# Side-chain edits in a minibinder for the protease Prp

The target is Prp, a ribosomal processing cysteine protease from a Bacillota bacterium. The site in question mixes greasy side chains with polar groups and exposed backbone, spread over helices, strands and loops. A binder must cover the nonpolar surface while leaving buried polar atoms with hydrogen-bond partners. The structures and binding effects described here are all computed, with none measured.

Target sequence: MIQVELYEDAQGLMVGFRVHGHAGFAPHGEDIVCAAVSALTQTAVLGLAEHAGAQPRVDVQEGELSCELPSYEDQGVQLLLKTMVSGLEQIAARYPDYVTLKRISEKGGFGHDVSV

Starting binder, 75 residues: SEQDREIAREVMFQVGAWGVAAYEGDKELALRTRETLEELLKQTKDKIIRALIRWDIYEVSELIEFLEEAERAAQ

Predicted structure:
């Protein structure tokens, strides 16, 4: 129902993330999971902008929140992102039917823009 | 700015509010939360805060639609 994509460079540093929110609220209290994911991701975005100086590029399009980091290699930026990911991993483990977390690393697709 | 920081704090509170609305199935709280978010959107020019508000409006709107369908099914 909620899909979180974590983007990493070839060295495993996080470069951004996307959240895809689909309609899919469930009875019996699992609906709060969407709010928990939103709190973690929005707190991370605010912390990146306010405290880490990362200048995140944040965009919202139909059902997708994206956060991209032009300056992501700073240790403080990576610590903030790892902290967010740790929280998201706990939520996804507890509620695997409601939250999916995918790591998307440098694969042939993103790294192929460089000409030799 | 200090106004943008105050708005960000209120946005985070509204995430909690729609979380409660989702948990309780409280459509009236969800509607009030969306109204508050729409008002907050008018008060800031900060691109990041505006994006977060728009995301929350999307989320609470999905919740409201779900609650309205559940209400009709219970009739």
């Amino acid at each position: 129902m909620i899909q979180v994509e974590l983007y990493e460079d070839a060295q495993g540093l996080m470069v951004g993330f996307r959240v895809h929110g689909h309609a899919g609220f469930a009875p019996h209290g699992e609906d709060i999971v969407c709010a928990a994911v939103s709190a973690l991701t929005q707190t991370a975005v605010l912390g990146l902008a306010e405290h880490a100086g990362a200048q995140p590029r944040v965009d919202v399009q139909e059902g997708e929140l994206s956060c991209e980091l032009p300056s992501y290699e700073d240790q403080g930026v990576q610590l903030l992102l790892k902290t967010m990911v740790s929280g998201l991993e706990q939520i996804a483990a507890r509620y695997p039917d409601y939250v999916t977390l995918k790591r998307i690393s440098e694969k042939g697709g993103f790294g192929h823009d460089v000409s030799v | 700015s200090e106004q943008d920081r105050e708005i960000a704090r209120e946005v985070m509170f509204q995430v909690g509010a729609w979380g409660v609305a989702a948990y309780e199935g409280d459509k009236e709280l969800a509607l009030r939360t969306r109204e508050t978010l729409e008002e907050l959107l008018k008060q800031t020019k900060d691109k990041i805060i505006r994006a977060l508000i728009r995301w929350d409006i999307y989320e609470v709107s999905e919740l409201i639609e779900f609650l309205e369908e559940a209400e009709r099914a219970a009739q």

The binder meets the target through its first and third helices. Each candidate is made from the incumbent, the best design so far, and compared with it. Edited residues always belong to the binder.

Candidate 1. The edits are A22→Y in helix 1, where alanine rests against target D31, and Y58→N in helix 3, where tyrosine touches target G63 and hydrogen-bonds to the backbone of G21. In a word, predicted binding is worse. Y22 still meets D31, but N58 only grazes target V60. Losing the ring's reach may be the cost, although either edit could be responsible.

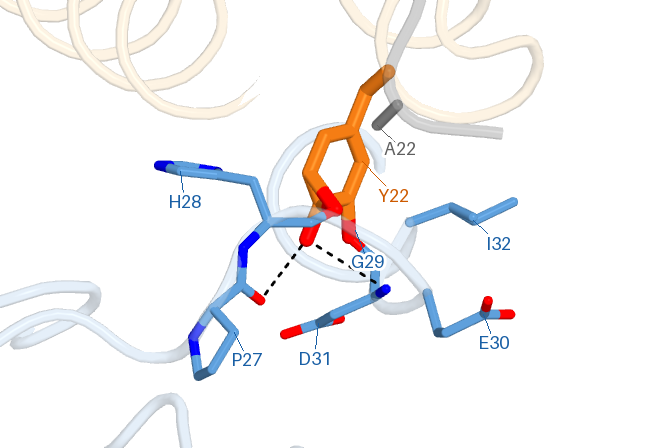
A22→Y near target G29, D31 and I32, with the old side chain gray, the new one orange and target residues blue. Each close-up shows one of several predicted models, with close polar atoms joined by dashes; the text follows the consensus of the predictions, so the two can differ.

Candidate 2. R5→M replaces a helix 1 arginine that forms a salt bridge with target E50. The predicted affinity is essentially unaltered, so the incumbent stays. Methionine hardly reaches E50, which suggests that the bridge is worth little, as is common for charge pairs exposed to water.

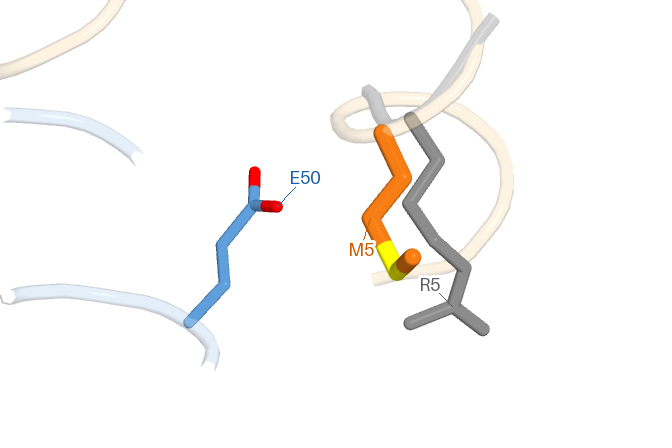
R5→M beside target E50.

Candidate 3. R5→T removes the same salt bridge, while F66→Y adds a hydroxyl to a helix 3 ring lying against target F25. The computed call is better, and both edits pass into the new incumbent. T5 has no lasting target contact, while Y66 keeps the packing and adds a hydrogen bond to the F25 backbone. That bond is a plausible contributor, but it does not persist in later models, and neither edit is tested alone.

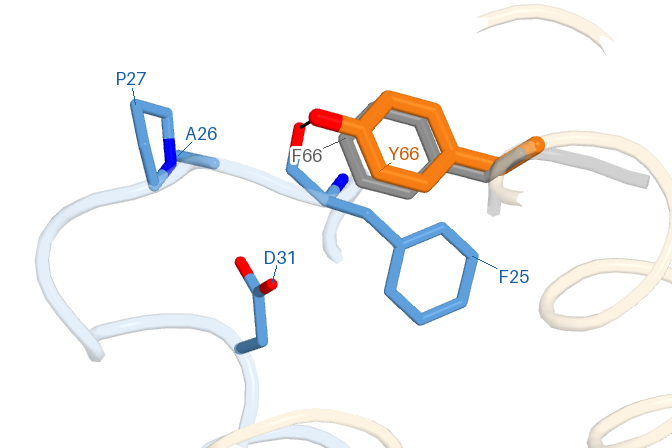
F66→Y with target F25, A26, P27 and D31.

Candidate 4. G19→S alters a helix 1 glycine that skims target I32 and A35, and D56→G removes a helix 3 hydrogen bond to target Q42. With these edits, predicted affinity falls steeply. S19 only brushes A35, G56 holds no contact, and binder V15 and E62 lose target S38 and H22, respectively. Glycine may both deprive Q42 of a partner and loosen the helix, though serine could also crowd the interface.

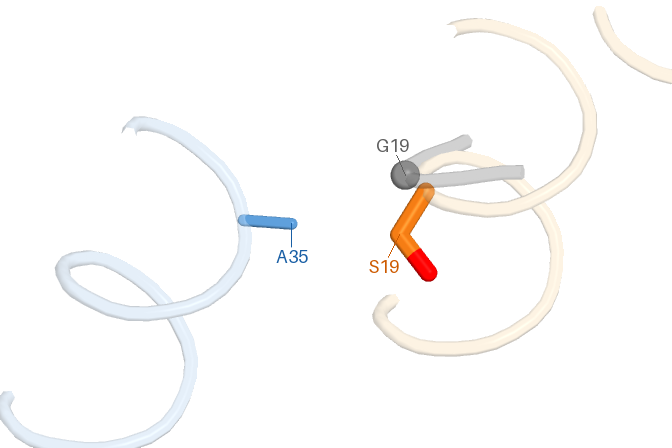
G19→S beside target A35.

Candidate 5. L52→F enlarges a helix 3 leucine nestled against target Q42, V45 and L46, and Y58→M replaces the ring on target G63. Following these edits, the target is expected to be bound far worse than by the incumbent. The model cannot place this binder reliably, so its contacts are unknown. A rigid phenyl ring may not fit the leucine's space, but the methionine cannot be cleared of blame.

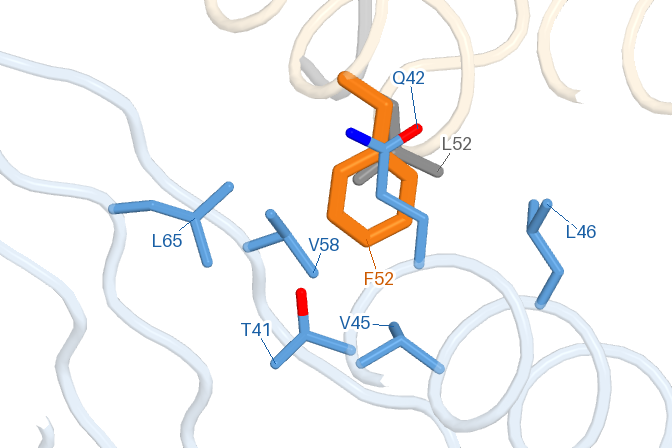
L52→F among target Q42, V45, L46 and L65.

Candidate 6. A8→G removes a helix 1 methyl group that rests on target L46. The prediction, in a word, is neutral, and alanine stays. Glycine keeps only a faint touch on L46, so this small contact appears dispensable.

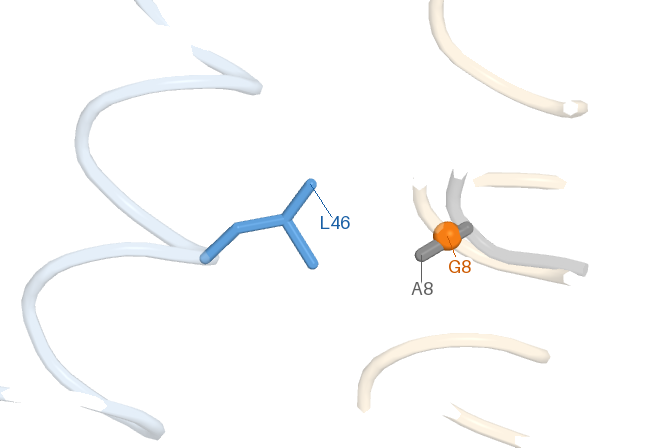
A8→G beside target L46.

Candidate 7. E59→L and E62→Q remove two charges from helix 3. E59 lies loosely near target G21, H22, F25, C34 and S38, while E62 packs against and hydrogen-bonds to H22. Predicted affinity stays in the same class, and neither edit is kept. Both new residues graze target F25, and L59 also skims S38. The link to H22 is gone, apparently at little net cost.

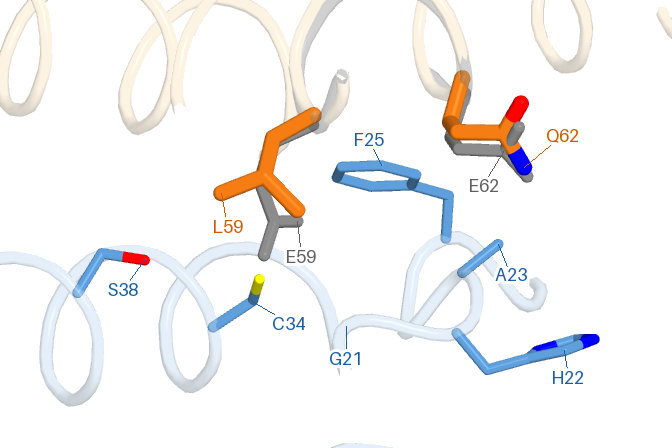
E59→L and E62→Q near target H22, F25 and S38.

Candidate 8. D56→N turns the acid that hydrogen-bonds to target Q42 into an amide of similar size. The computed call is better, and this becomes the incumbent. N56 keeps the bond, while binder E62 lets go of target H22. The contacts alone do not explain the gain. A neutral amide may be cheaper to withdraw from water than a carboxylate, and it can both donate and accept hydrogen bonds.

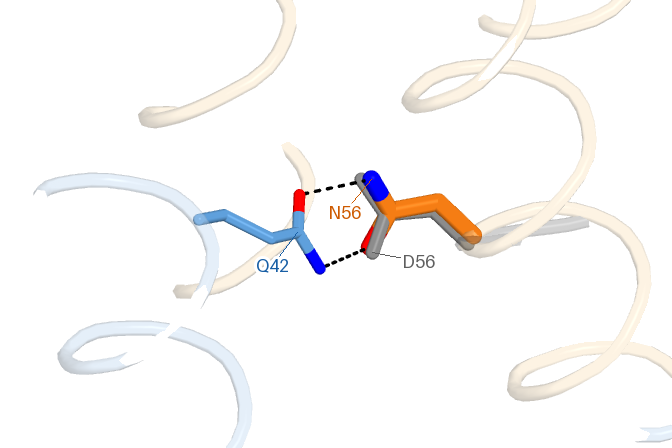
D56→N facing target Q42.

Candidate 9. W18→A removes a helix 1 ring covering target C34, A35 and S38, and W55→R replaces a helix 3 ring set among target V19, V60, G63, E64 and L65. Where both edits are made, modelled affinity drops sharply. A18 makes no stable contact. R55 touches L65 and hydrogen-bonds to the backbone of target G21 and G63, and binder R54 gains a salt bridge to target D59. These polar additions seem unable to repay the loss of two broad nonpolar faces.

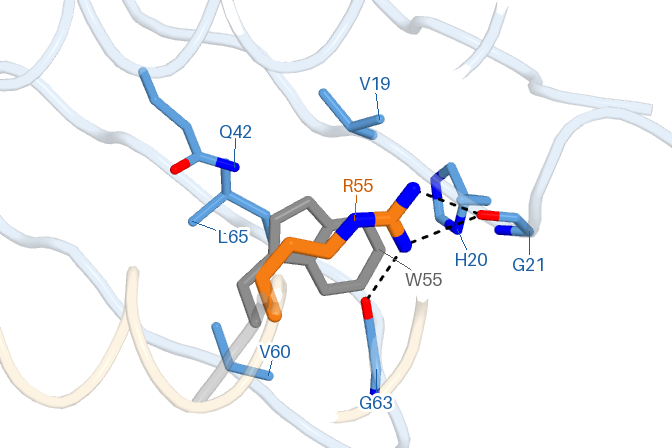
W55→R among target V19, G21, V60, G63 and L65.

Candidate 10. N56→Q lengthens the amide partnering target Q42 by one methylene. After this edit, the target is predicted to be bound much less well than by the incumbent. The hydrogen bond survives, but binder W18 loses its contact with target S38. The longer arm may strain the local fit, so the mere presence of a hydrogen bond is a poor guide.

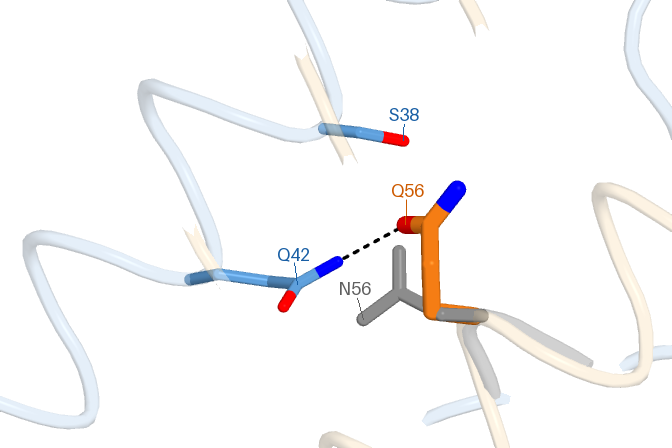
N56→Q with target S38 and Q42.

Candidate 11. A51→K and L63→N change two helix 3 residues that lie against target V58 and F25, respectively. One word sums up the predicted binding: worse. K51 keeps V58 and adds a salt bridge to target D59, whereas N63 leaves F25 and barely reaches target D31. The lost nonpolar contact may outweigh the new charge pair, though the two effects are not separated.

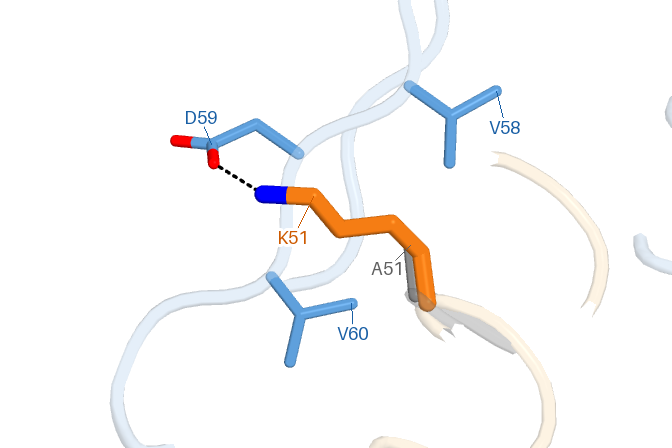
A51→K beside target V58, D59 and V60.

Candidate 12. M12→K replaces a helix 1 methionine spanning target A39, Q42 and L46, and I48→K replaces a helix 3 isoleucine on target P56 and V58. The predicted affinity is severely compromised. K12 retains only L46, and K48 lies against target A49 and V58. Both edits bring charge to largely nonpolar surface, probably at the price of shedding water with no compensating partner.

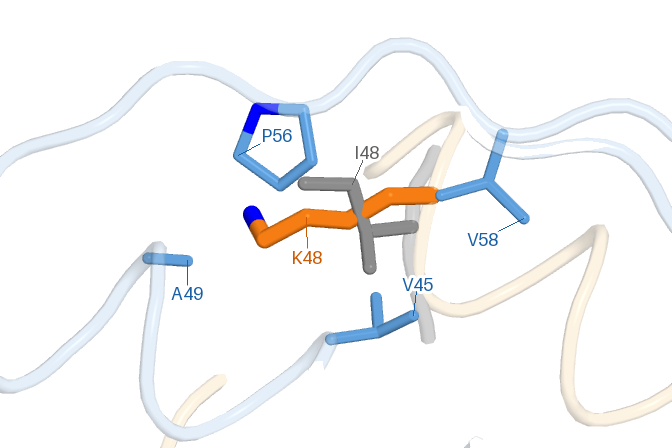
I48→K among target V45, A49, P56 and V58.

Candidate 13. W18→K replaces the ring over target C34, A35 and S38, and E59→V removes a glutamate that, in this incumbent, hydrogen-bonds to S38. The computed call is far worse. K18 takes over bonding to S38 but loses the packing, and V59 just brushes target F25. Since candidate 7 tolerates a nonpolar residue at 59, the tryptophan is the likelier loss, though that comparison involves an earlier incumbent.

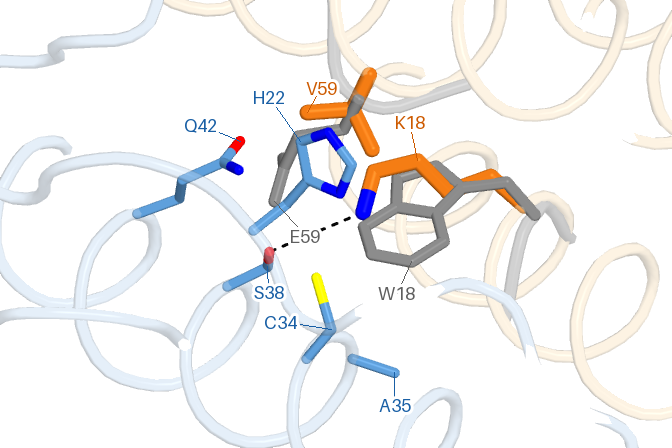
W18→K and E59→V near target C34, A35 and S38.

Candidate 14. A51→R enlarges the residue on target V58, and L52→A trims the leucine against target Q42, V45 and L46. With this pair in place, expected affinity plunges. No dependable bound structure emerges. Alanine may leave a cavity, and together with candidate 5 this hints that position 52 needs a leucine-sized group, although arginine may also interfere.

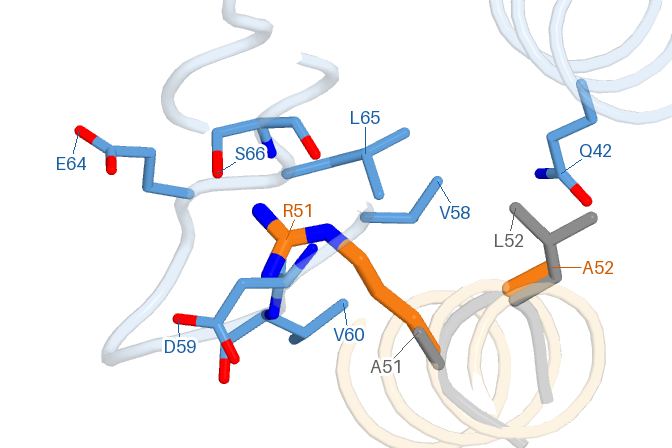
L52→A and A51→R, laid onto the incumbent's pose, near target Q42, V58, D59 and L65.

Candidate 15. I48→T puts a polar group in place of the isoleucine on target P56 and V58, and N56→D restores the acid facing target Q42. Following these edits, the target is predicted to be bound worse than by the incumbent. T48 trades its packing for a hydrogen bond to the target's P56 backbone, and binder D56 still bonds to Q42. Undoing the gain of candidate 8 could account for the decline, leaving threonine's own effect uncertain.

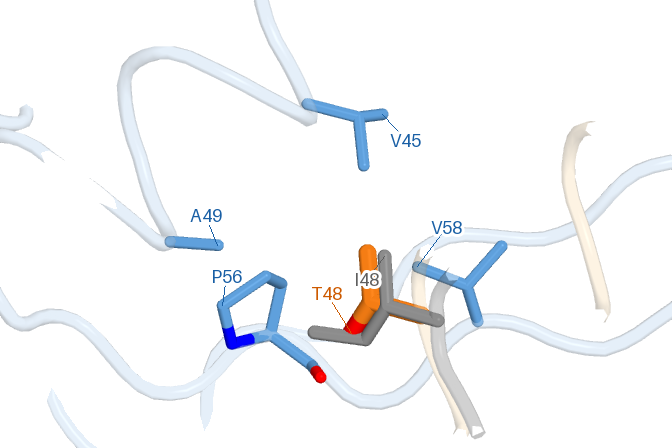
I48→T among target V45, A49, P56 and V58.

Candidate 16. V11→I enlarges a helix 1 residue that grazes target Q42, and Y58→F strips the hydroxyl from the ring on target G63. In a word, the modelled effect is neutral, and the incumbent stands. I11 remains marginal, while F58 lies against target G21 and G63. The hydroxyl appears unnecessary when the ring remains.

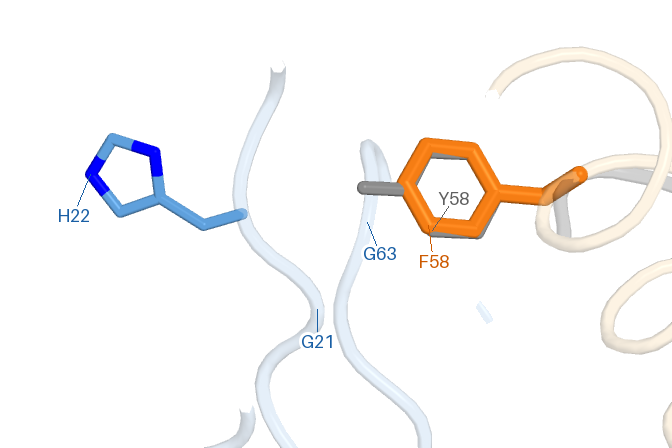
Y58→F with target G21, H22 and G63.

Candidate 17. T5→I changes a residue with no lasting target contact, and Y66→R replaces the ring against target F25. The predicted affinity is heavily compromised. I5 stays clear of the target, and R66 scarcely meets F25. Lost aromatic packing is the more likely cause, although position 5 could act indirectly.

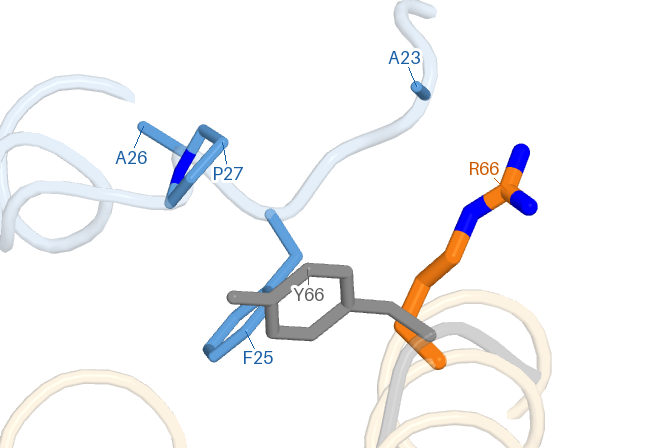
Y66→R near target A23, F25, A26 and P27.

The best design is candidate 8, which carries R5→T, D56→N and F66→Y. It is predicted to bind far better than the starting design, with a confidently modelled interface.

Final sequence: SEQDTEIAREVMFQVGAWGVAAYEGDKELALRTRETLEELLKQTKDKIIRALIRWNIYEVSELIEYLEEAERAAQ

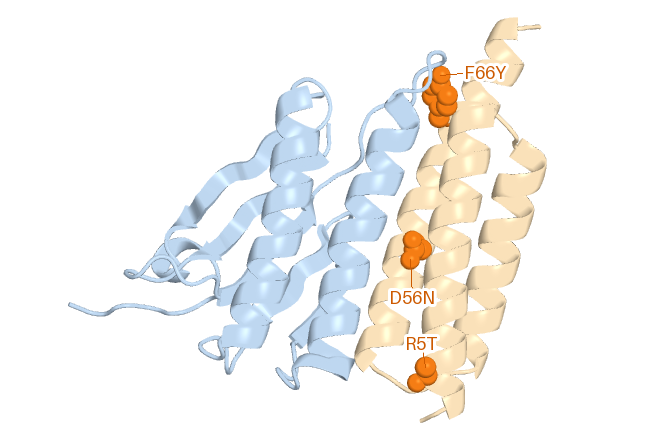
The final complex, with the target pale blue, the binder pale orange and side chains that differ from the start as orange spheres.

The predictions favor a largely nonpolar interface, though paired edits leave many individual roles inferred. In helix 1, they favor M12 across target A39, Q42 and L46, and the broad ring of W18 over C34, A35 and S38. In helix 3, they favor aliphatic I48 on target P56 and V58, L52 against V45 and L46, and W55 among V19, V60 and L65. Position 58 suits an aromatic ring over target G63, while L63 and an aromatic residue at 66 cover target F25.

The clearest polar preference is a short, neutral amide at binder position 56, facing target Q42, where asparagine is predicted to outperform both aspartate and glutamine. Positions 5, 8, 11, 59 and 62 appear more forgiving. The predictions argue against resizing L52, lengthening N56, putting charges on the nonpolar patches, or giving up packing to gain a salt bridge or hydrogen bond.